# Shaping a Minibinder for a Bacterial Lcl C-terminal Domain-containing Protein

Target sequence: MKTILLALLCTLGPLSNASAQTCQSDTIVASTPTERFTDHEDGTVTDTGTGLTWKVCSEGQSYNVSGGGCDSAAATYPWQGALQQAAAVNVASFAGQSDWRLPNQKELNSIIERQCIDPAINLEVFPSTPSDSFRTASPYAGSTDSAWLVYFYNGYGFPYGNSYYYFVRLVRGGQ

Starting minibinder, 78 residues: MLSEEQEKEIFRVMDGLHRAFQKFPNDPTVKKYQRNFTLKYQLVQQNPDITDEEALKLMEKYGLEEIVEFLKKEGLID

Folding the sequences together gives this model.
């Protein structure tokens, strides 16, 4: 009996899914339905709606080939650090590619899931995405020291200083 | 369709709530305000024919005036 209880506890174990994500799927049509993406099973997905290819994991995380998830904590970067990270990913030829880059604001907006908050992203496609601010390559015209961010709690864009630390998701293709 | 003035006001409040969360990341009132405002704005955004009056009614039902008053008190919006 104790062994059966322990097995039940292990099988019901901590799905450390402290997911606070809320999706209004009964009233809002998904803006980024999973079928829009082609999963290459190499840590990349192609968005068939935009032609962009995204890294599945946020920078600092590691793609788990067997499970399809993103392991480890995502890292944050100041502006110059984000550019250096994209260069490092290209030197490593992630998924056999060397043209990874920081998305612009329009591109990053294209993967916002408008039916969800906390985070405002399709977690089936982009698992373990931090519910926080992500860098874009789009400079803010109001200050040379600032660039636009996308806040993946709710999908809101705002400008902020380049010296602060924010998350990064890399993209390739498009234009 | 929302007017430019209404859209600007929504973004002003959303920016203020973002700043409130940065300042008070564990405050349950701030978390509630940000959550409630965002959930209702998503309903506004998904209705392309929504009028300013309909949008305001949705937002006011969840305490928009209280949120704005809090943000002004904290100096997070003007």
């Amino acid at each position: 009996m104790k062994t059966i209880l322990l097995a039940l506890l292990c099988t019901l174990g901590p799905l450390s899914n402290a997911s606070a994500q809320t999706c209004q799927s009964d009233t809002i049509v998904a803006s980024t339905p999973t079928e829009r993406f082609t999963d290459h099973e190499d840590g990349t997905v192609t968005d068939t709606g935009t032609g962009l290819t995204w890294k599945v994991c946020s920078e600092g995380q590691s793609y788990n080939v067997s499970g399809g998830g993103c392991d480890s904590a995502a890292a944050t970067y100041p502006w110059q650090g984000a550019l250096q990270q994209a260069a490092a990913v290209n030197v490593a030829s992630f998924a056999g590619q060397s043209d990874w880059r920081l998305p612009n604001q329009k591109e990053l907006n294209s993967i916002i899931e408008r039916q969800c908050i906390d985070p405002a992203i399709n977690l089936e496609v982009f698992p373990s995405t931090p519910s926080d601010s992500f860098r874009t390559a789009s400079p803010y015209a109001g200050s040379t020291d600032s660039a636009w961010l996308v806040y993946f709690y709710n999908g809101y864009g705002f400008p902020y200083g380049n010296s602060y630390y924010y998350f990064v998701r890399l993209v390739r293709g498009g234009q | 369709m929302l007017s430019e003035e209404q859209e600007k006001e929504i973004f002003r409040v959303m920016d203020g709530l973002h700043r409130a969360f940065q300042k008070f990341p564990n405050d349950p009132t701030v978390k509630k305000y940000q959550r409630n405002f965002t959930l209702k704005y998503q309903l506004v955004q998904q209705n392309p024919d929504i009028t300013d009056e309909e949008a305001l009614k949705l937002m006011e039902k969840y305490g928009l005036e209280e949120i704005v008053e809090f943000l002004k008190k904290e100096g997070l919006i003007d």

The target's site combines aromatic strand residues (Tyr151, Tyr156, Phe158, Tyr160) with loops carrying Thr22, Gln24, Ile28, Ile117, Tyr153 and Asn154. The binder's first helix faces the strands, and its second faces the loops.

All structures and outcomes here are computed, not measured. Each design is compared with the baseline, the best design so far.

## 1. R35K+L39I

Binder Arg35 hydrogen-bonds to target Thr22, and binder Leu39 rests against target Gln24 and Ile117. Suppose we can afford only designs predicted to improve binding. Does R35K+L39I qualify?

Result: It doesn't; predicted binding goes down. No reliable bound arrangement emerges, so contacts cannot explain the loss, and either replacement could be responsible.

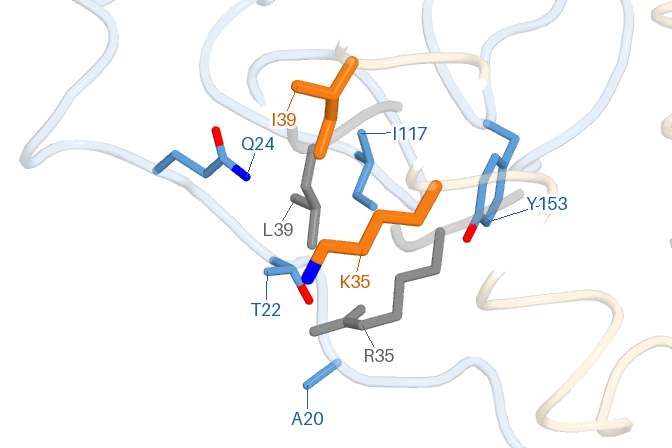
R35K+L39I near target Thr22, Gln24 and Ile117, with old side chains gray, new ones orange and target residues blue. Here and below, any dashes link polar atoms that lie close in one sampled model; the text counts only contacts that most of the models share.

## 2. Y62S

Binder Tyr62, in the third helix, makes no lasting contact with the target. How does Y62S compare with the baseline in predicted affinity?

Result: It far outperforms the baseline and replaces it. Ser62 makes no lasting contact either, but binder Thr38 gains target Tyr153, and binder Gln42 gains target Ile28 and Gln115. Perhaps the smaller side chain lets the helices settle differently.

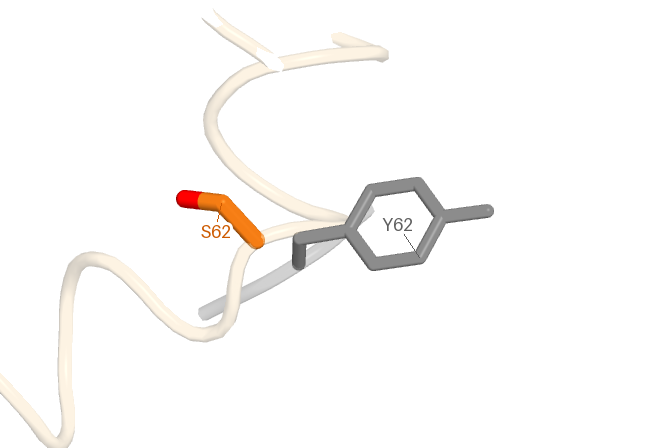
Y62S, with no target residue close enough to draw.

## 3. R35Y

Binder Arg35 still hydrogen-bonds to target Thr22. If R35Y were the only difference from the baseline, would predicted binding remain the same?

Result: No, it would decrease sharply. The binder cannot be placed with confidence, suggesting that a rigid ring substitutes poorly for arginine's long, charged side chain.

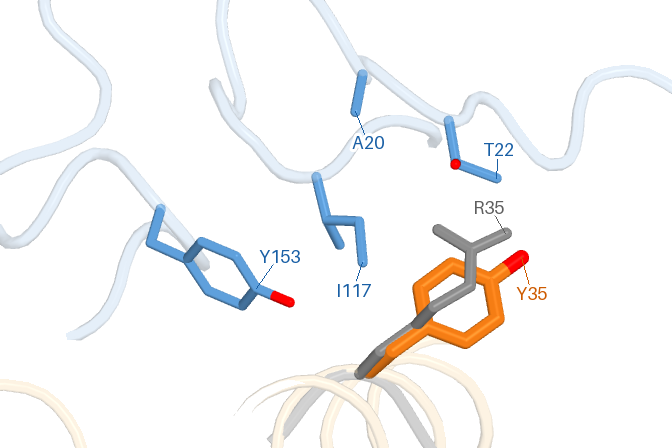
R35Y laid onto the earlier design's pose, near target Thr22, Ile117 and Tyr153.

## 4. L39K+L43E

Binder Leu39 touches target Thr22, Gln24 and Ile117, while binder Leu43 meets target Gln24 and Ile28. True or false: L39K+L43E would outperform the baseline?

Result: False, it is predicted to bind far more weakly, and its placement is uncertain. Burying charges near the target's isoleucines is probably costly, though the two effects cannot be separated.

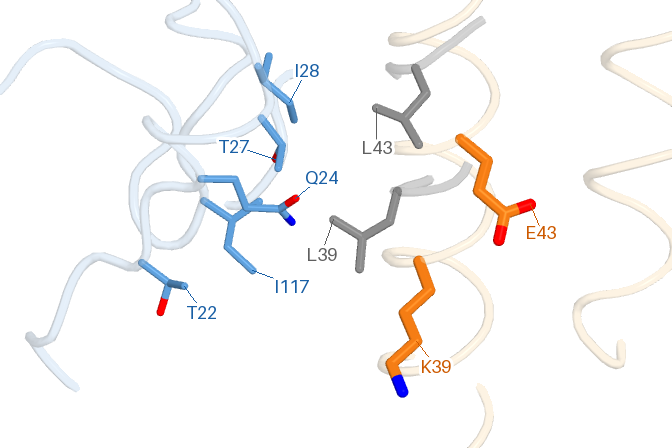
L39K+L43E near target Gln24, Ile28 and Ile117.

## 5. F21M

Binder Phe21, in the first helix, only grazes target Tyr151. If we keep only improvements, does F21M qualify?

Result: It qualifies; predicted binding goes up, and this becomes the baseline. Met21 grazes the same tyrosine, so the contacts leave the gain unexplained.

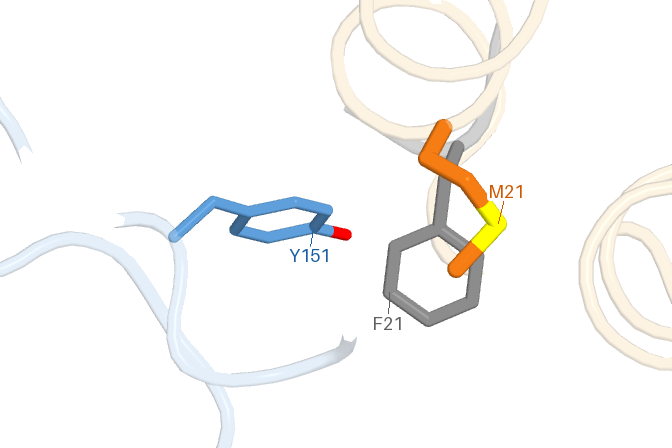
F21M beside target Tyr151.

## 6. Q34V+L39F

In the binder's second helix, Gln34 touches target Tyr153, and Leu39 lies against target Thr22, Gln24 and Ile117. How does Q34V+L39F compare with the baseline in predicted affinity?

Result: It comes out ahead, and both replacements carry forward. Binder Val34 adds target Asn154, and binder Phe39 adds target Ile28, Gln115 and Cys116. Binder Thr38 gains a hydrogen bond to Asn154, while binder Arg35 loses its bond to Thr22. Fuller nonpolar packing plausibly helps, but neither replacement is isolated.

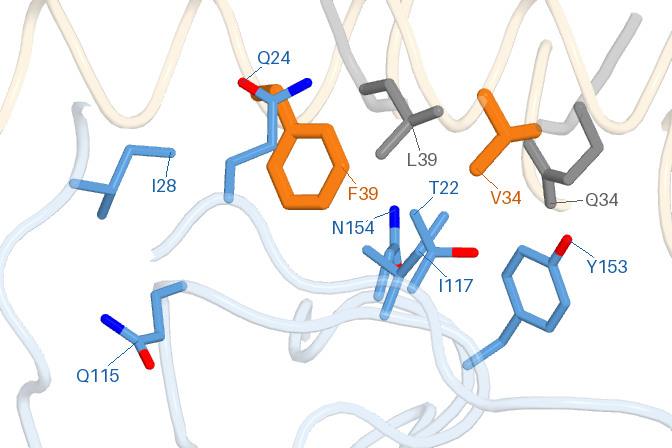
Q34V+L39F among target Ile28, Gln115, Ile117, Tyr153 and Asn154.

## 7. M14R+K31E

Binder Met14 leans on target Tyr156, and binder Lys31 brushes target Tyr153. With M14R+K31E as the only difference, would predicted binding stay the same?

Result: No, it would fall steeply. Both positions keep their partners, but binder Tyr41 and Gln42 lose interactions with Tyr156, and binder Val34 loses target Asn154. Either altered charge may unsettle the neighboring contacts.

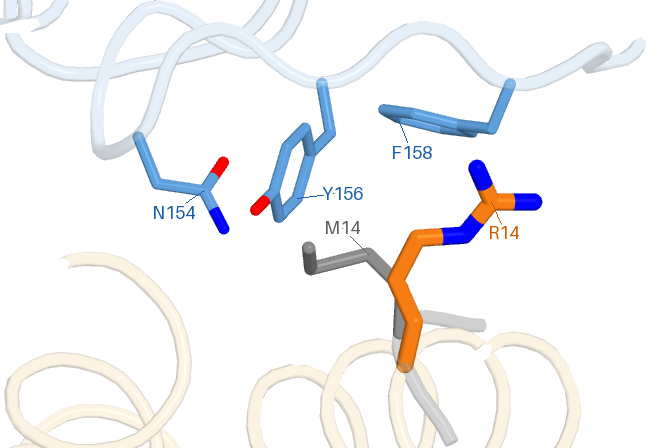
M14R near target Asn154, Tyr156 and Phe158.

## 8. M14L

Consider binder Met14 again, against target Tyr156. True or false: M14L would beat the baseline in predicted binding?

Result: False, the two would roughly tie, so Met14 stays. Leucine keeps the contact, and binder Gln45 gains a hydrogen bond to Tyr156. Either nonpolar side chain seems adequate beside this ring.

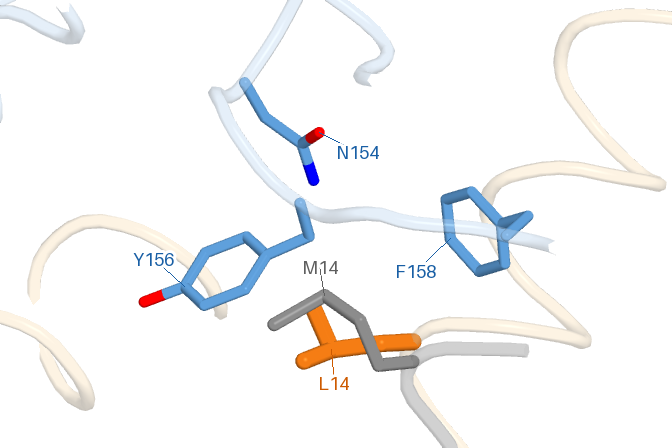
M14L near target Asn154, Tyr156 and Phe158.

## 9. V34L+Q42N

Binder Val34 contacts target Tyr153 and Asn154. Binder Gln42 touches target Ile28 and Arg114 and hydrogen-bonds to target Tyr156. Does V34L+Q42N earn a place in a budget reserved for improvements?

Result: It does; predicted binding rises, giving a new baseline. Leu34 keeps the same partners. Asn42 leaves Ile28 but hydrogen-bonds to both Tyr156 and the Arg114 backbone. The shorter amide may bridge strand and loop more neatly, though the larger leucine could also contribute.

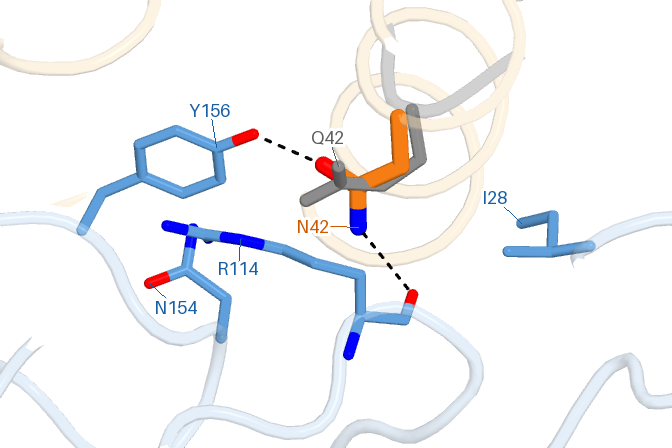
Q42N near target Ile28, Arg114 and Tyr156.

## 10. M14S+H18Y

Binder Met14 touches target Tyr156. Binder His18 sits against target Tyr151, Phe158 and Tyr160, hydrogen-bonding to the last. How does the predicted affinity of M14S+H18Y compare?

Result: It matches the baseline closely and is not kept. Ser14 shifts to Phe158, while Tyr18 adds target Leu149 and hydrogen-bonds to target Ser133 instead. Gains from the larger ring may offset lost packing at position 14.

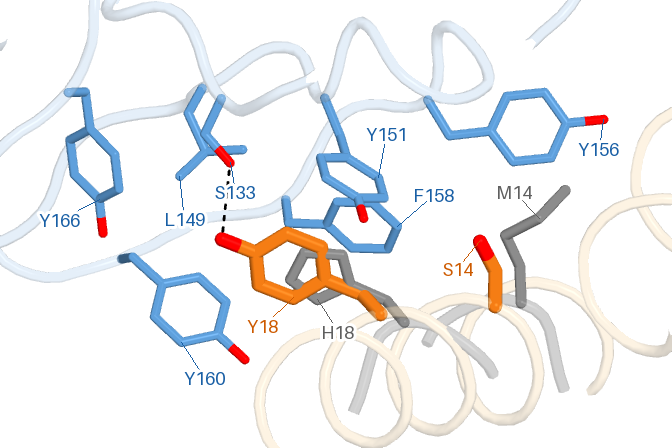
M14S+H18Y near target Ser133, Leu149, Tyr151, Tyr156, Phe158 and Tyr160.

## 11. D15Y

Binder Asp15 lies against target Phe158. If D15Y were the only difference, would predicted binding remain the same?

Result: Yes, about the same, so Asp15 stays. Tyr15 keeps that contact, and binder Met14 also reaches Phe158. An extra ring apparently offers little here.

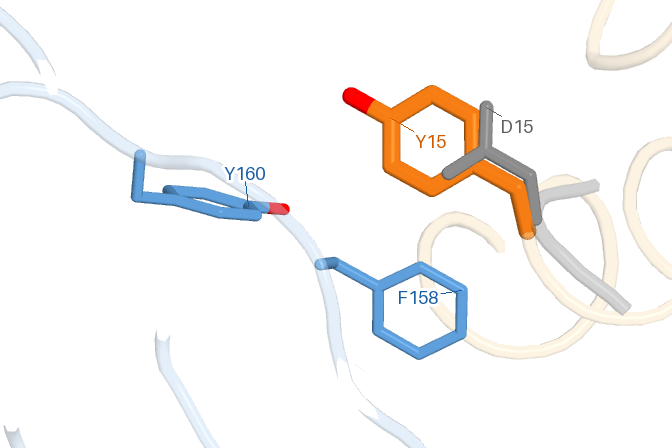
D15Y beside target Phe158 and Tyr160.

## 12. M21K

Binder Met21 now rests on target Tyr153. True or false: M21K would outperform the baseline?

Result: False, predicted binding is about level, and Met21 remains. Lys21 holds the same contact, perhaps because its flexible carbon chain can stand in for methionine's.

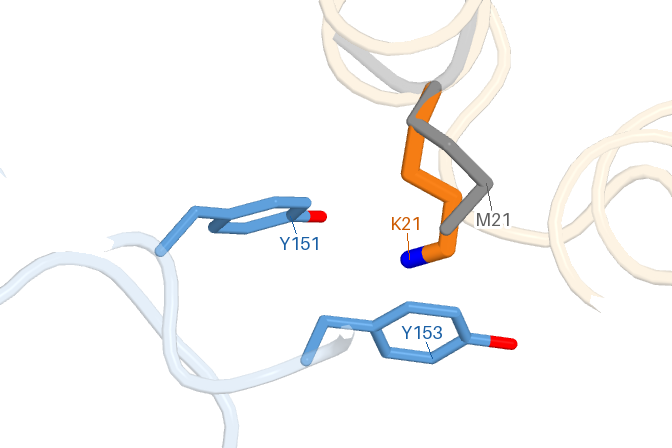
M21K beside target Tyr151 and Tyr153.

## 13. F39H

Binder Phe39 nestles among target Thr22, Gln24, Ile28, Gln115, Cys116 and Ile117. Does F39H qualify as an improvement worth paying for?

Result: It doesn't; predicted binding drops. His39 keeps Gln24 and Ile28 and hydrogen-bonds to target Thr27, but loses the rest. That bond seemingly cannot repay the packing of a larger, nonpolar ring.

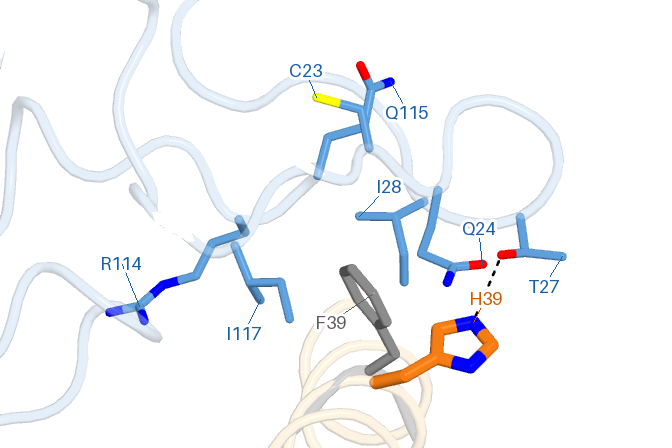
F39H among target Gln24, Thr27, Ile28, Gln115 and Ile117.

## 14. L34T+F39T

Binder Leu34 meets target Tyr153 and Asn154, while binder Phe39 spans the loops bearing target Gln24 and Ile117. Where does L34T+F39T stand in predicted affinity?

Result: It falls far short of the baseline. Thr34 retains only Tyr153, and Thr39 only Gln24. Short, polar side chains probably leave these surfaces poorly covered, though each one's share is unknown.

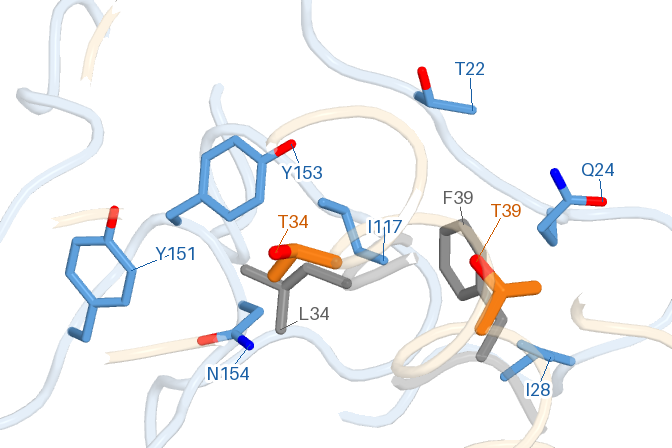
L34T+F39T near target Gln24, Ile117, Tyr153 and Asn154.

## 15. L43K

Binder Leu43 now only skims target Thr27 and Ile28. Would L43K alone leave predicted binding unchanged?

Result: No, it would decrease. Lys43 hydrogen-bonds to the Thr27 backbone, but binder Gln46 loses its own bond there, and binder Phe39 loses target Gln115. Lysine may be displacing a more useful arrangement.

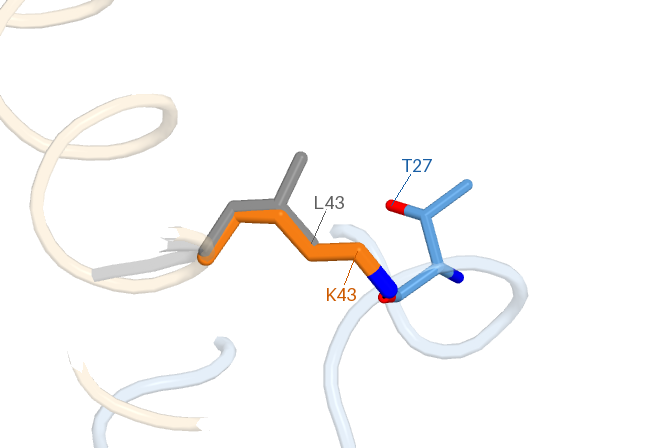
L43K beside target Thr27.

## 16. L34K+R35K

Binder Leu34 touches target Tyr153 and Asn154, and binder Arg35 now lies along target Ile117. True or false: L34K+R35K would beat the baseline in predicted binding?

Result: False, it would underperform by a wide margin, with no dependable bound structure. A charge replacing leucine, the loss of arginine, or both could be responsible.

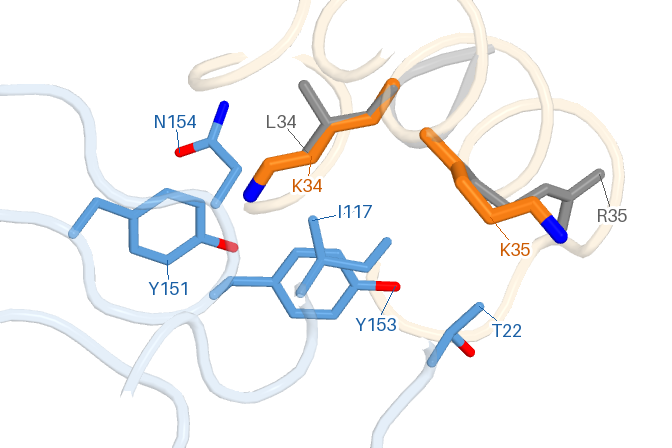
L34K+R35K laid onto the earlier design's pose, near target Ile117, Tyr153 and Asn154.

## 17. D15Y+L34Y

Binder Asp15 contacts target Phe158, and binder Leu34 contacts target Tyr153 and Asn154. If only gains count, does D15Y+L34Y qualify?

Result: It doesn't; predicted binding goes down. Tyr34 adds target Tyr151 and a hydrogen bond to Asn154, but binder Phe11 trades target Tyr156 for Phe158, and binder Phe39 loses target Gln115. Because D15Y alone is neutral, Tyr34 is the likelier cause, perhaps through its bulk.

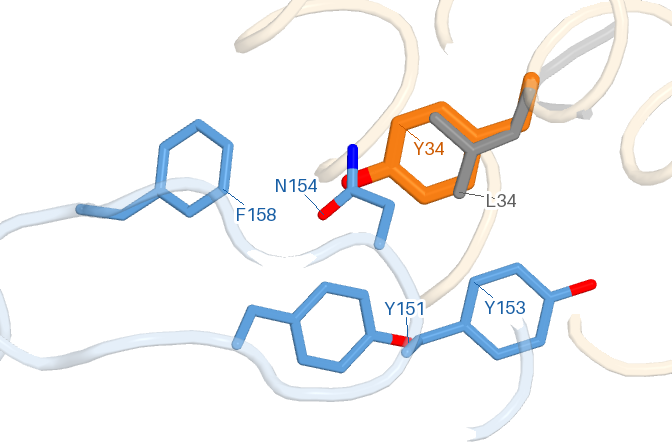
L34Y near target Tyr151, Tyr153 and Asn154.

## What this target wants

The best overall is design 9, which carries F21M+Q34L+L39F+Q42N+Y62S and is predicted to bind far better than the start, with a confidently modelled interface.

Final sequence: MLSEEQEKEIFRVMDGLHRAMQKFPNDPTVKKYLRNFTFKYNLVQQNPDITDEEALKLMEKSGLEEIVEFLKKEGLID

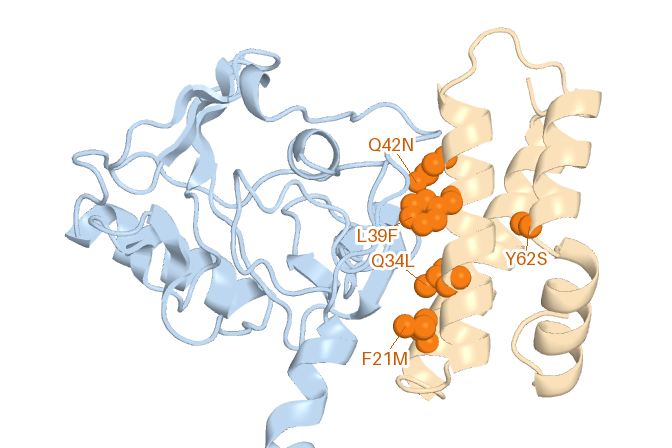
The final complex, with the target pale blue, the binder pale orange and side chains that differ from the start as orange spheres.

On the binder's second helix, the predictions favor phenylalanine at 39 between the target's loops, a medium-sized nonpolar residue at 34 against target Tyr153, and arginine at 35 beside target Ile117. Neutral polar residues supply hydrogen bonds: binder Thr38 to target Asn154, binder Asn42 to target Arg114 and Tyr156, and binder Gln46 to the target backbone at Thr27 and Val29.

On the first helix, binder Phe11, Met14, Asp15 and His18 cover the aromatic strands, and several replacements at 14, 15 and 18 are tolerated without predicted gain. Position 21 favors a flexible chain over phenylalanine. Away from the interface, serine is strongly favored over tyrosine at 62.

The predictions argue against histidine at 39, lysine at 43, and tyrosine at 35 or, probably, 34. Paired replacements also warn, less specifically, against threonine or lysine at 34 and 39, and against M14R+K31E. Avoid trading broad packing for a new hydrogen bond, which here is no guarantee of better predicted binding.